The target is a DUF86 domain-containing protein from Sphingomonadales.

Target sequence: MTAPETAILQALDSSAATIAVGVQETLDLLGPPPASPAAFDALDRVQRTAATALLKRIEQQQDILARMFRTALIADGVDIAPMTARDIANRMEKLGVIPDAAGWSALVRLRNRLAHEYPLNPHQQHQRLLDAIAAAPLLDAIHSSLADFLRRQALLPVKG

Starting nanobody, numbered sequentially along the chain: QVQLVESGGGLVQPGGSLRLSCAASGFTISIYIMAWFRQAPGKEREGVSWLFPSGTLTTYVDSVKDRFTISRHNANNTVYLQMNMLKPEDTAIYYCAARKTVPSLSKPSEYDYWGQGTQVTVSS

Here is the predicted structure of the unmutated complex.
């Protein structure tokens, strides 16, 4: 364990907590998930702005957690250079940080869609929003599990 | 009243195919992560597959990957499991489940709604 990884993990955990607050605020502004195309079309300007913010915050949170996974392994002395993203996810599953690597891989695919693909029509915009809403509690649970794991490894301060 | 009703189970020979359906009522599946679980005789209930609301983000347990396909038709409030190249090891009661929270293929306790199950038997 080195001082750089510990400091990086603390900064990333703080950022993840801040983004999680933002996700919840965005979900509150959005209100009930727009289950139908009609409900999606009826979103007002505030709700549409919140939806856009949610997508970005989900992307950011997934990125932060992925970096925390890598940094935690480096701190534990693991050579991650030859490891694929799937190898890292498998390791996190084995450590009990995530419930299954396949579920994390689905979140990675969502993140890539949000970062790299422009939605061409309202149907695609609606699909992205619903997936992002569903992803929010998954990311919260993973962050919580990861933070608990890091505290047990003395890589984060003991909570309060 | 919230209800999930599975159908499409039955007896099939090894190598055969079945398509399971799960019809939901009392709630709209379009905002839920939907999943299939199965329970073989004498074993714990295990996750088989789940997918996100859009139906384009899917996950499968390794033992069924490339043989099973999960899908959803949100307008009909229905989820499907296409099961190909069936093996005797696939014999189980198959359950449909729905959740808004963290999905786990191995944690049935994390699912909000469950169907009653449909029997799939694979034997000669």
């Amino acid at each position: 364990m080195t001082a750089p990884e510990t400091a990086i993990l603390q900064a990333l955990d703080s950022s993840a907590a801040t983004i999680a607050v933002g996700v919840q605020e965005t979900l509150d502004l959005l209100g009930p998930p727009p289950a139908s195309p009609a409900a999606f079309d009826a979103l007002d300007r505030v709700q549409r702005t919140a939806a856009t913010a949610l997508l970005k915050r989900i992307e950011q949170q997934q990125d932060i957690l992925a970096r925390m996974f890598r940094t935690a392994l480096i701190a534990d002395g693991v050579d991650i250079a030859p490891m694929t993203a799937r190898d890292i996810a498998n390791r996190m599953e084995k450590l009990g940080v995530i419930p299954d690597a396949a579920g994390w891989s689905a979140l990675v695919r969502l993140r890539n869609r949000l970062a790299h693909e422009y939605p061409l029509n309202p149907h695609q915009q609606h699909q992205r929003l619903l997936d992002a809403i569903a992803a929010a509690p998954l990311l919260d649970a993973i962050h919580s599990s990861l933070a608990d794991f890091l505290r047990r490894q003395a890589l984060l301060p003991v909570k309060g | 009243q919230v209800q999930l009703v599975e159908s499409g189970g039955g007896l099939v020979q090894p190598g055969g195919s079945l398509r399971l359906s799960c019809a939901a009522s009392g709630f709209t599946i379009s905002i839920y992560i939907m999943a299939w679980f199965r329970q073989a005789p004498g074993k714990e209930r295990e996750g088989v597959s789940w997918l996100f609301p859009s139906g384009t983000l899917t996950t499968y347990v390794d033992s069924v990957k490339d043989r099973f396909t999960i899908s959803r038709h949100n307008a009909n409030n229905t989820v499907y499991l296409q099961m190909n190249m069936l093996k005797p090891e696939d014999t189980a009661i198959y359950y449909c489940a729905a959740r808004k929270t963290v999905p786990s293929l191995s944690k049935p306790s994390e699912y909000d709604y469950w169907g009653q199950g449909t029997q799939v038997t694979v034997s000669s």

All structures and binding effects here were computed rather than measured, so however plausible, they remain predictions.

The first variant, T58→E in the nanobody's CDR2, registered as a possible neutral change for affinity. Both residues hydrogen-bonded to the target's R109 through their backbone, which probably made the side chain a minor concern. The starting design remained the current lead.

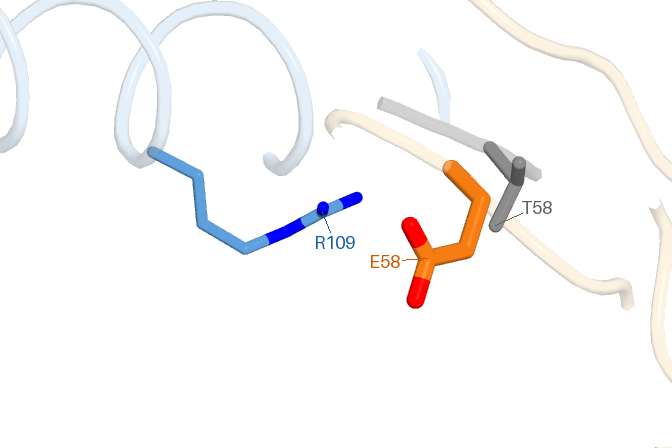
T58→E beside the target's R109, with the old side chain in gray, the new one in orange and target residues in blue. Throughout, dashed lines are the polar contacts of just the one model drawn; the text counts only contacts that most of the models share.

For R99→Q in CDR3, the prediction was better binding. Neither arginine nor glutamine kept a steady hold on the target, so the contacts did not explain the gain. This variant became the current lead.

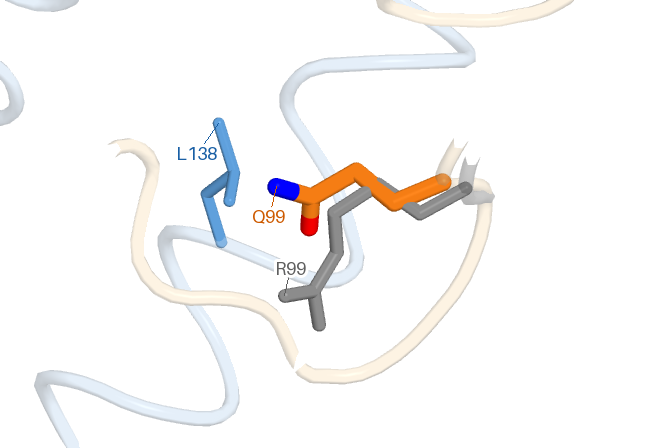
R99→Q, shown with the target's L138.

With P53→A in CDR2, predicted affinity fell. Proline had rested against the target's L130, D131 and A134, whereas alanine reached only L130. Other contacts shifted too, and the binder's I31 and I33 lost touch with the target's A35 and A134. The ring likely both filled space and held the loop in shape, and it stayed in the current lead.

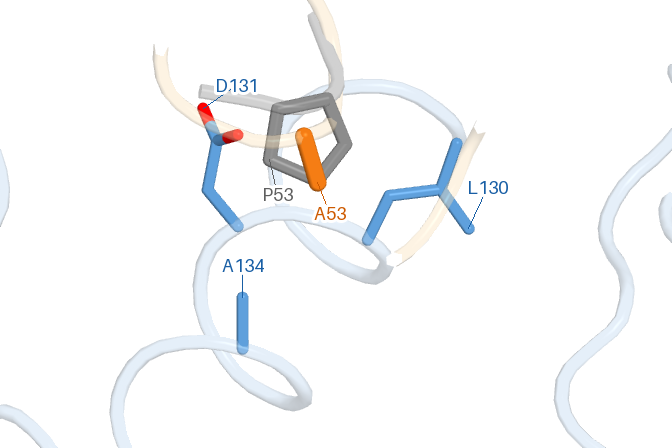
P53→A with the target's L130, D131 and A134.

P53→D signalled a possible large loss of affinity. No reliable bound arrangement emerged, so there were no new contacts to read. Besides giving up the ring, the edit would have put a negative charge beside the target's acidic D131 and nonpolar L130, a plausible reason for faring worse than alanine. It was dropped.

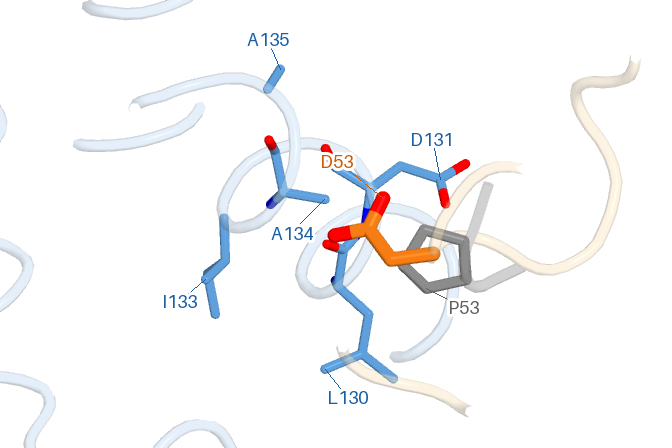
P53→D laid onto the earlier design's pose, near the target's L130, D131 and A134.

The modelled consequence of F52→S, also in CDR2, was much weaker binding. Phenylalanine had covered the target's A106, A134 and L138, and with serine the nanobody could not be placed with confidence. A small polar side chain presumably left that hydrophobic patch unfilled, and F52 was retained.

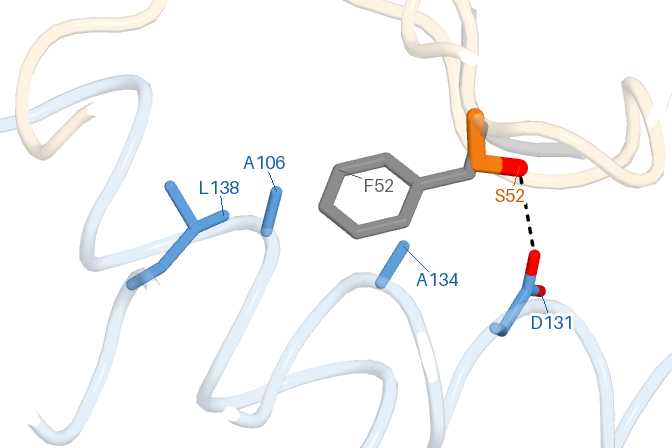
F52→S with the target's A106, D131, A134 and L138.

Once I31→L was in CDR1, computed affinity rose. Isoleucine had touched P33 and A35 in a target loop, while leucine touched only A35. Elsewhere, the binder's T59 gained a hydrogen bond to the backbone of the target's A102 and packing against A106, although the binder's S104 left the target's P99. The benefit may therefore have come from how the whole nanobody settled. L31 joined Q99 in the current lead.

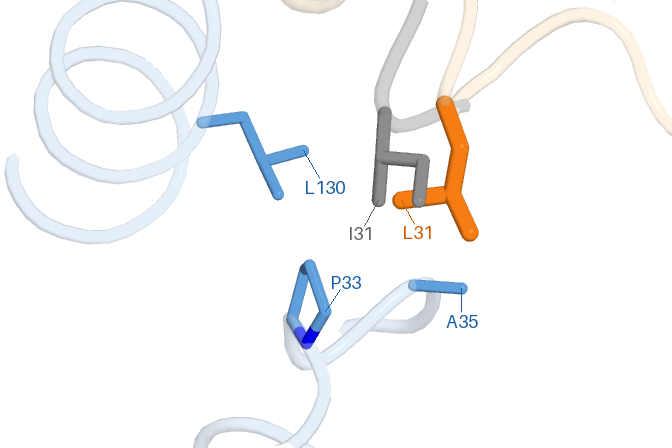
I31→L with the target's P33, A35 and L130.

L105→R in CDR3 pointed to a possible steep drop in affinity. Leucine had nestled against the target's A102, G103 and L138, but arginine found no lasting partner. Such a nonpolar surface would offer little to compensate for burying a charge. The current lead kept leucine.

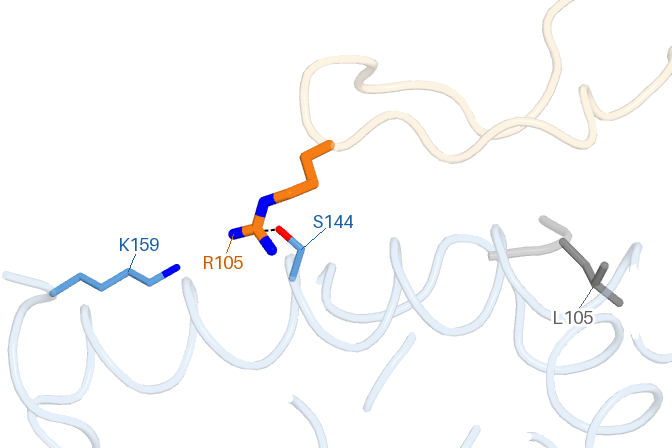
L105→R with the old binder laid onto the new pose, shown with the target's S144 and K159.

In the case of T59→V in CDR2, binding was predicted to worsen. Threonine had hydrogen-bonded to the backbone of the target's A102 and leaned on A102 and A106, and valine kept only the packing on A102. Because the two residues are nearly the same size, the missing hydroxyl was the likely cause. The edit was set aside.

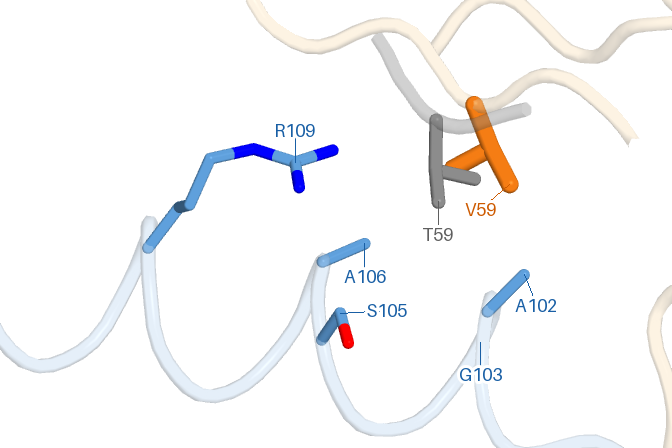
T59→V with the target's A102, S105 and A106.

With F52→Y in place, expected affinity was lower. Tyrosine still met the target's A106, A134 and L138, and also touched D131, so no lost contact accounted for the decline. Its hydroxyl may have been awkward to bury. Together with the serine result, this suggested a preference for a large, wholly nonpolar side chain, and phenylalanine stayed.

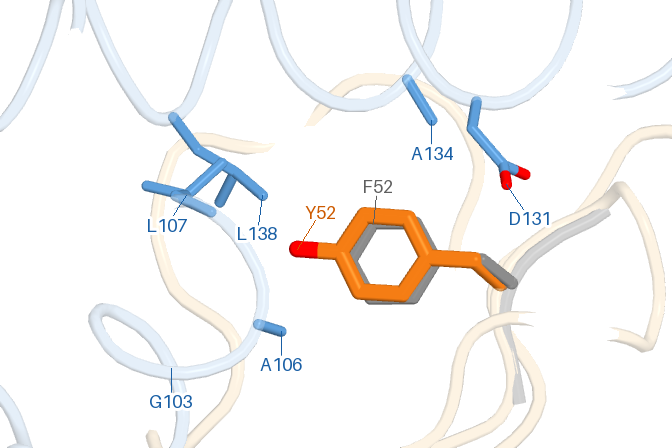
F52→Y with the target's A106, D131, A134 and L138.

L105→P came out as a possible affinity loss. Proline held on to the target's L138 but gave up A102 and G103. Contacts also rearranged in the binder's CDR2, where F52 left the target's A106 and T56 lost its backbone hydrogen bond to R113. Proline was probably too short and rigid to stand in for leucine, and it was not adopted.

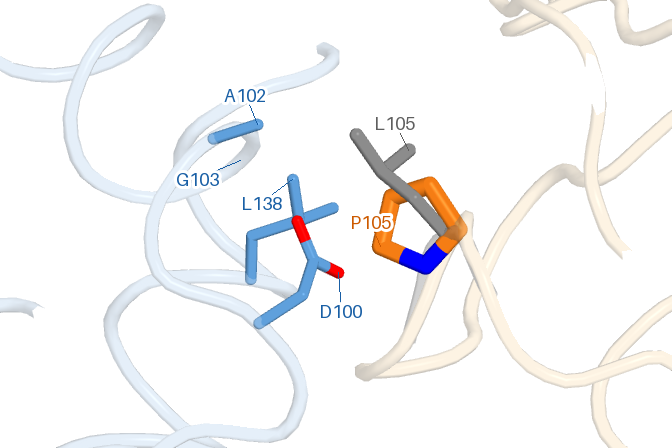
L105→P with the target's A102, G103 and L138.

The forecast for L105→F was weaker binding. Phenylalanine reached the target's G103 and L138 but not A102. Meanwhile the binder's F52 lost the target's L138, and T59 lost its hydrogen bond to A102, as though the larger ring had displaced its neighbors. Shape appeared to matter here alongside hydrophobicity, and the current lead was unchanged.

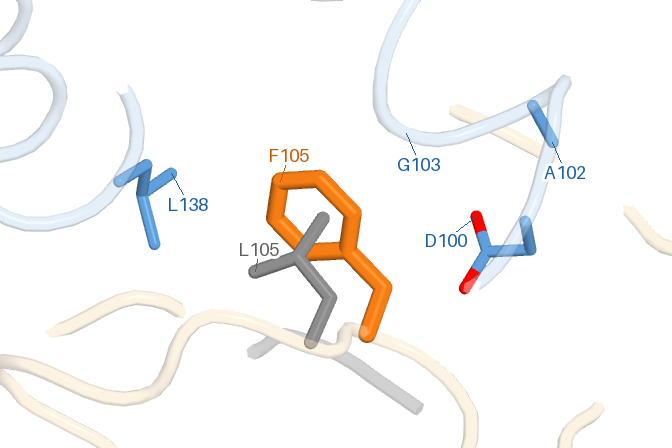
L105→F with the target's A102, G103 and L138.

After T59→K, modelled affinity was far lower. Lysine touched the target's A102 and hydrogen-bonded to S105, but it lost the bond to A102's backbone and the packing on A106. Valine had lost the same things, so lysine's greater cost may have come from its length and its positive charge near the target's R109. Threonine was kept.

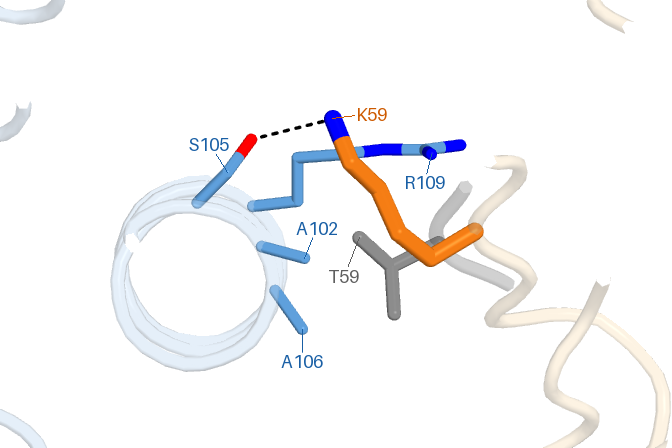
T59→K with the target's A102, S105, A106 and R109.

P103→N in CDR3 registered as a possible affinity gain. Proline had only grazed the target's P137, L138 and A141, whereas asparagine settled against A141, and the binder's neighboring S104 regained the target's P99. Removing the ring may have freed the loop to sit closer. N103 was carried into the current lead, alongside L31 and Q99.

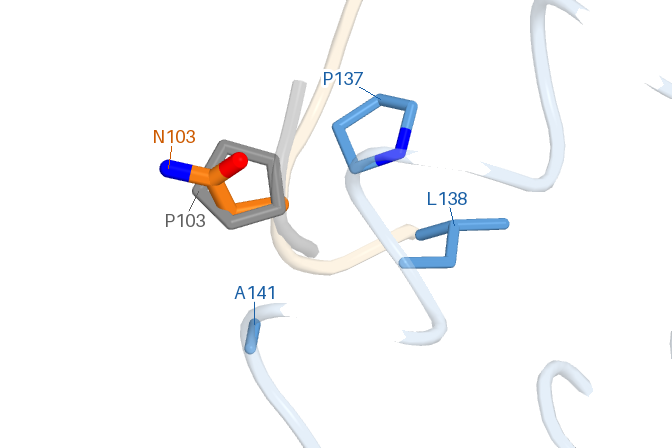
P103→N with the target's P137, L138 and A141.

As for N103→I, binding was predicted to hold. Isoleucine lay against the target's A141 just as asparagine had. Since polar and nonpolar residues served about equally, the earlier gain probably came from replacing proline and reaching A141, with little owed to asparagine's amide. The current lead kept asparagine.

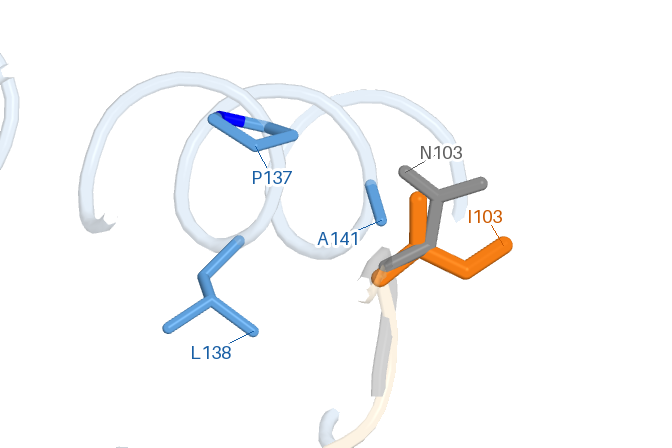
N103→I with the target's P137, L138 and A141.

With S30→E in CDR1, computed affinity stayed about level. Both residues merely brushed the target's A35 and L130, suggesting a rim position with room for a charge. The binder's L57 lost its contact with the target's R109 at no evident cost. The edit was not carried forward.

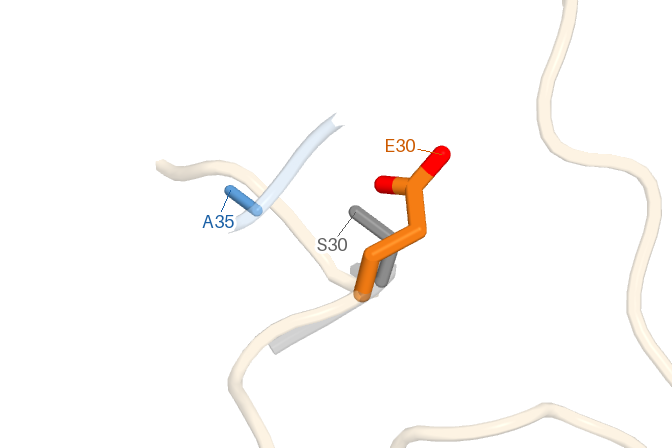
S30→E beside the target's A35.

S106→Q in CDR3 looked likely to leave affinity about where it was. Serine had touched the target's D100 and hydrogen-bonded to it through both backbone and side chain, while glutamine kept only the packing. Those bonds may have been worth little, as often happens where water can replace them. Serine stayed in the current lead.

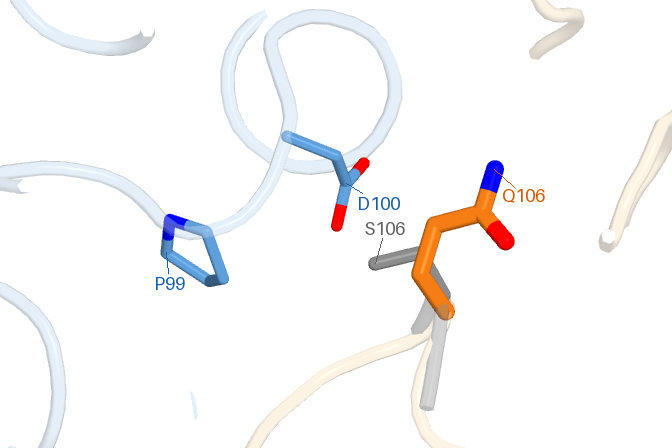
S106→Q with the target's P99 and D100.

The predicted result of S54→K in CDR2 was much poorer binding. Serine had sat against the target's Q127 and hydrogen-bonded to D131 through its backbone and hydroxyl. With lysine, no trustworthy complex was obtained. Although its charge complemented aspartate, its long side chain probably could not fit where serine did, and the edit was rejected.

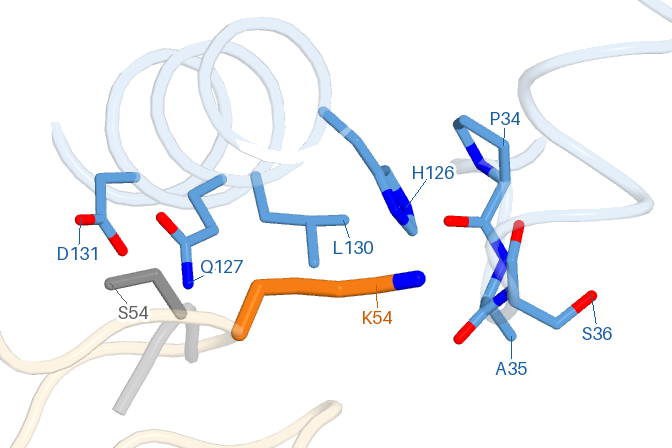
S54→K laid onto the earlier design's pose, near the target's Q127, L130 and D131.

The best design overall carried I31→L/R99→Q/P103→N. It was predicted to bind far better than the starting nanobody, with a confidently modelled interface.

Final sequence: QVQLVESGGGLVQPGGSLRLSCAASGFTISLYIMAWFRQAPGKEREGVSWLFPSGTLTTYVDSVKDRFTISRHNANNTVYLQMNMLKPEDTAIYYCAAQKTVNSLSKPSEYDYWGQGTQVTVSS

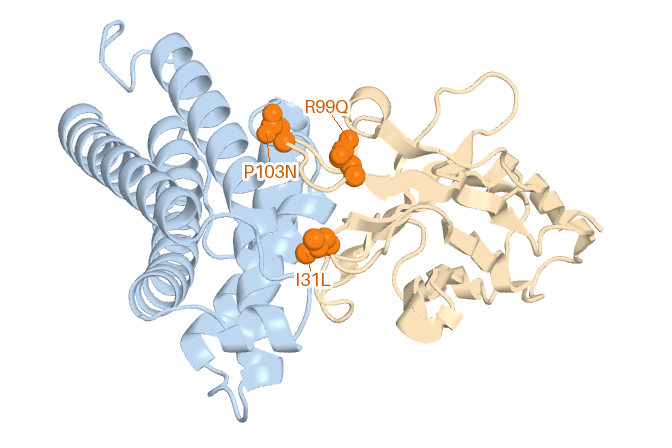
The whole final complex, with the target in pale blue, the binder in pale orange and side chains that differ from the start as orange spheres.

For this target, the predictions favored a closely fitted hydrophobic center built from CDR2 and CDR3. That meant phenylalanine at binder position 52 over the target's A106, A134 and L138, proline at 53 against L130 and A134, and leucine at 105 against G103 and L138. Around that center they favored small hydroxyl side chains, with the binder's S54 bonding to the target's D131 and T59 to the backbone of A102. The binder's T56 and T58 also bonded to the target's R113 and R109, and framework D62 formed a salt bridge with R86, though no variant isolated the worth of those bonds.

Predicted gains came from outside that center: leucine at binder position 31, glutamine in place of arginine at 99, and asparagine, or about equally isoleucine, in place of proline at 103. Binder positions 30, 58 and 106 each tolerated the substitution tried. The changes to avoid, by these predictions, were the charged residues tried at 53, 54, 59 and 105, a smaller or more polar side chain at 52, alanine at 53, loss of the hydroxyl at 59, and a ring in place of leucine at 105.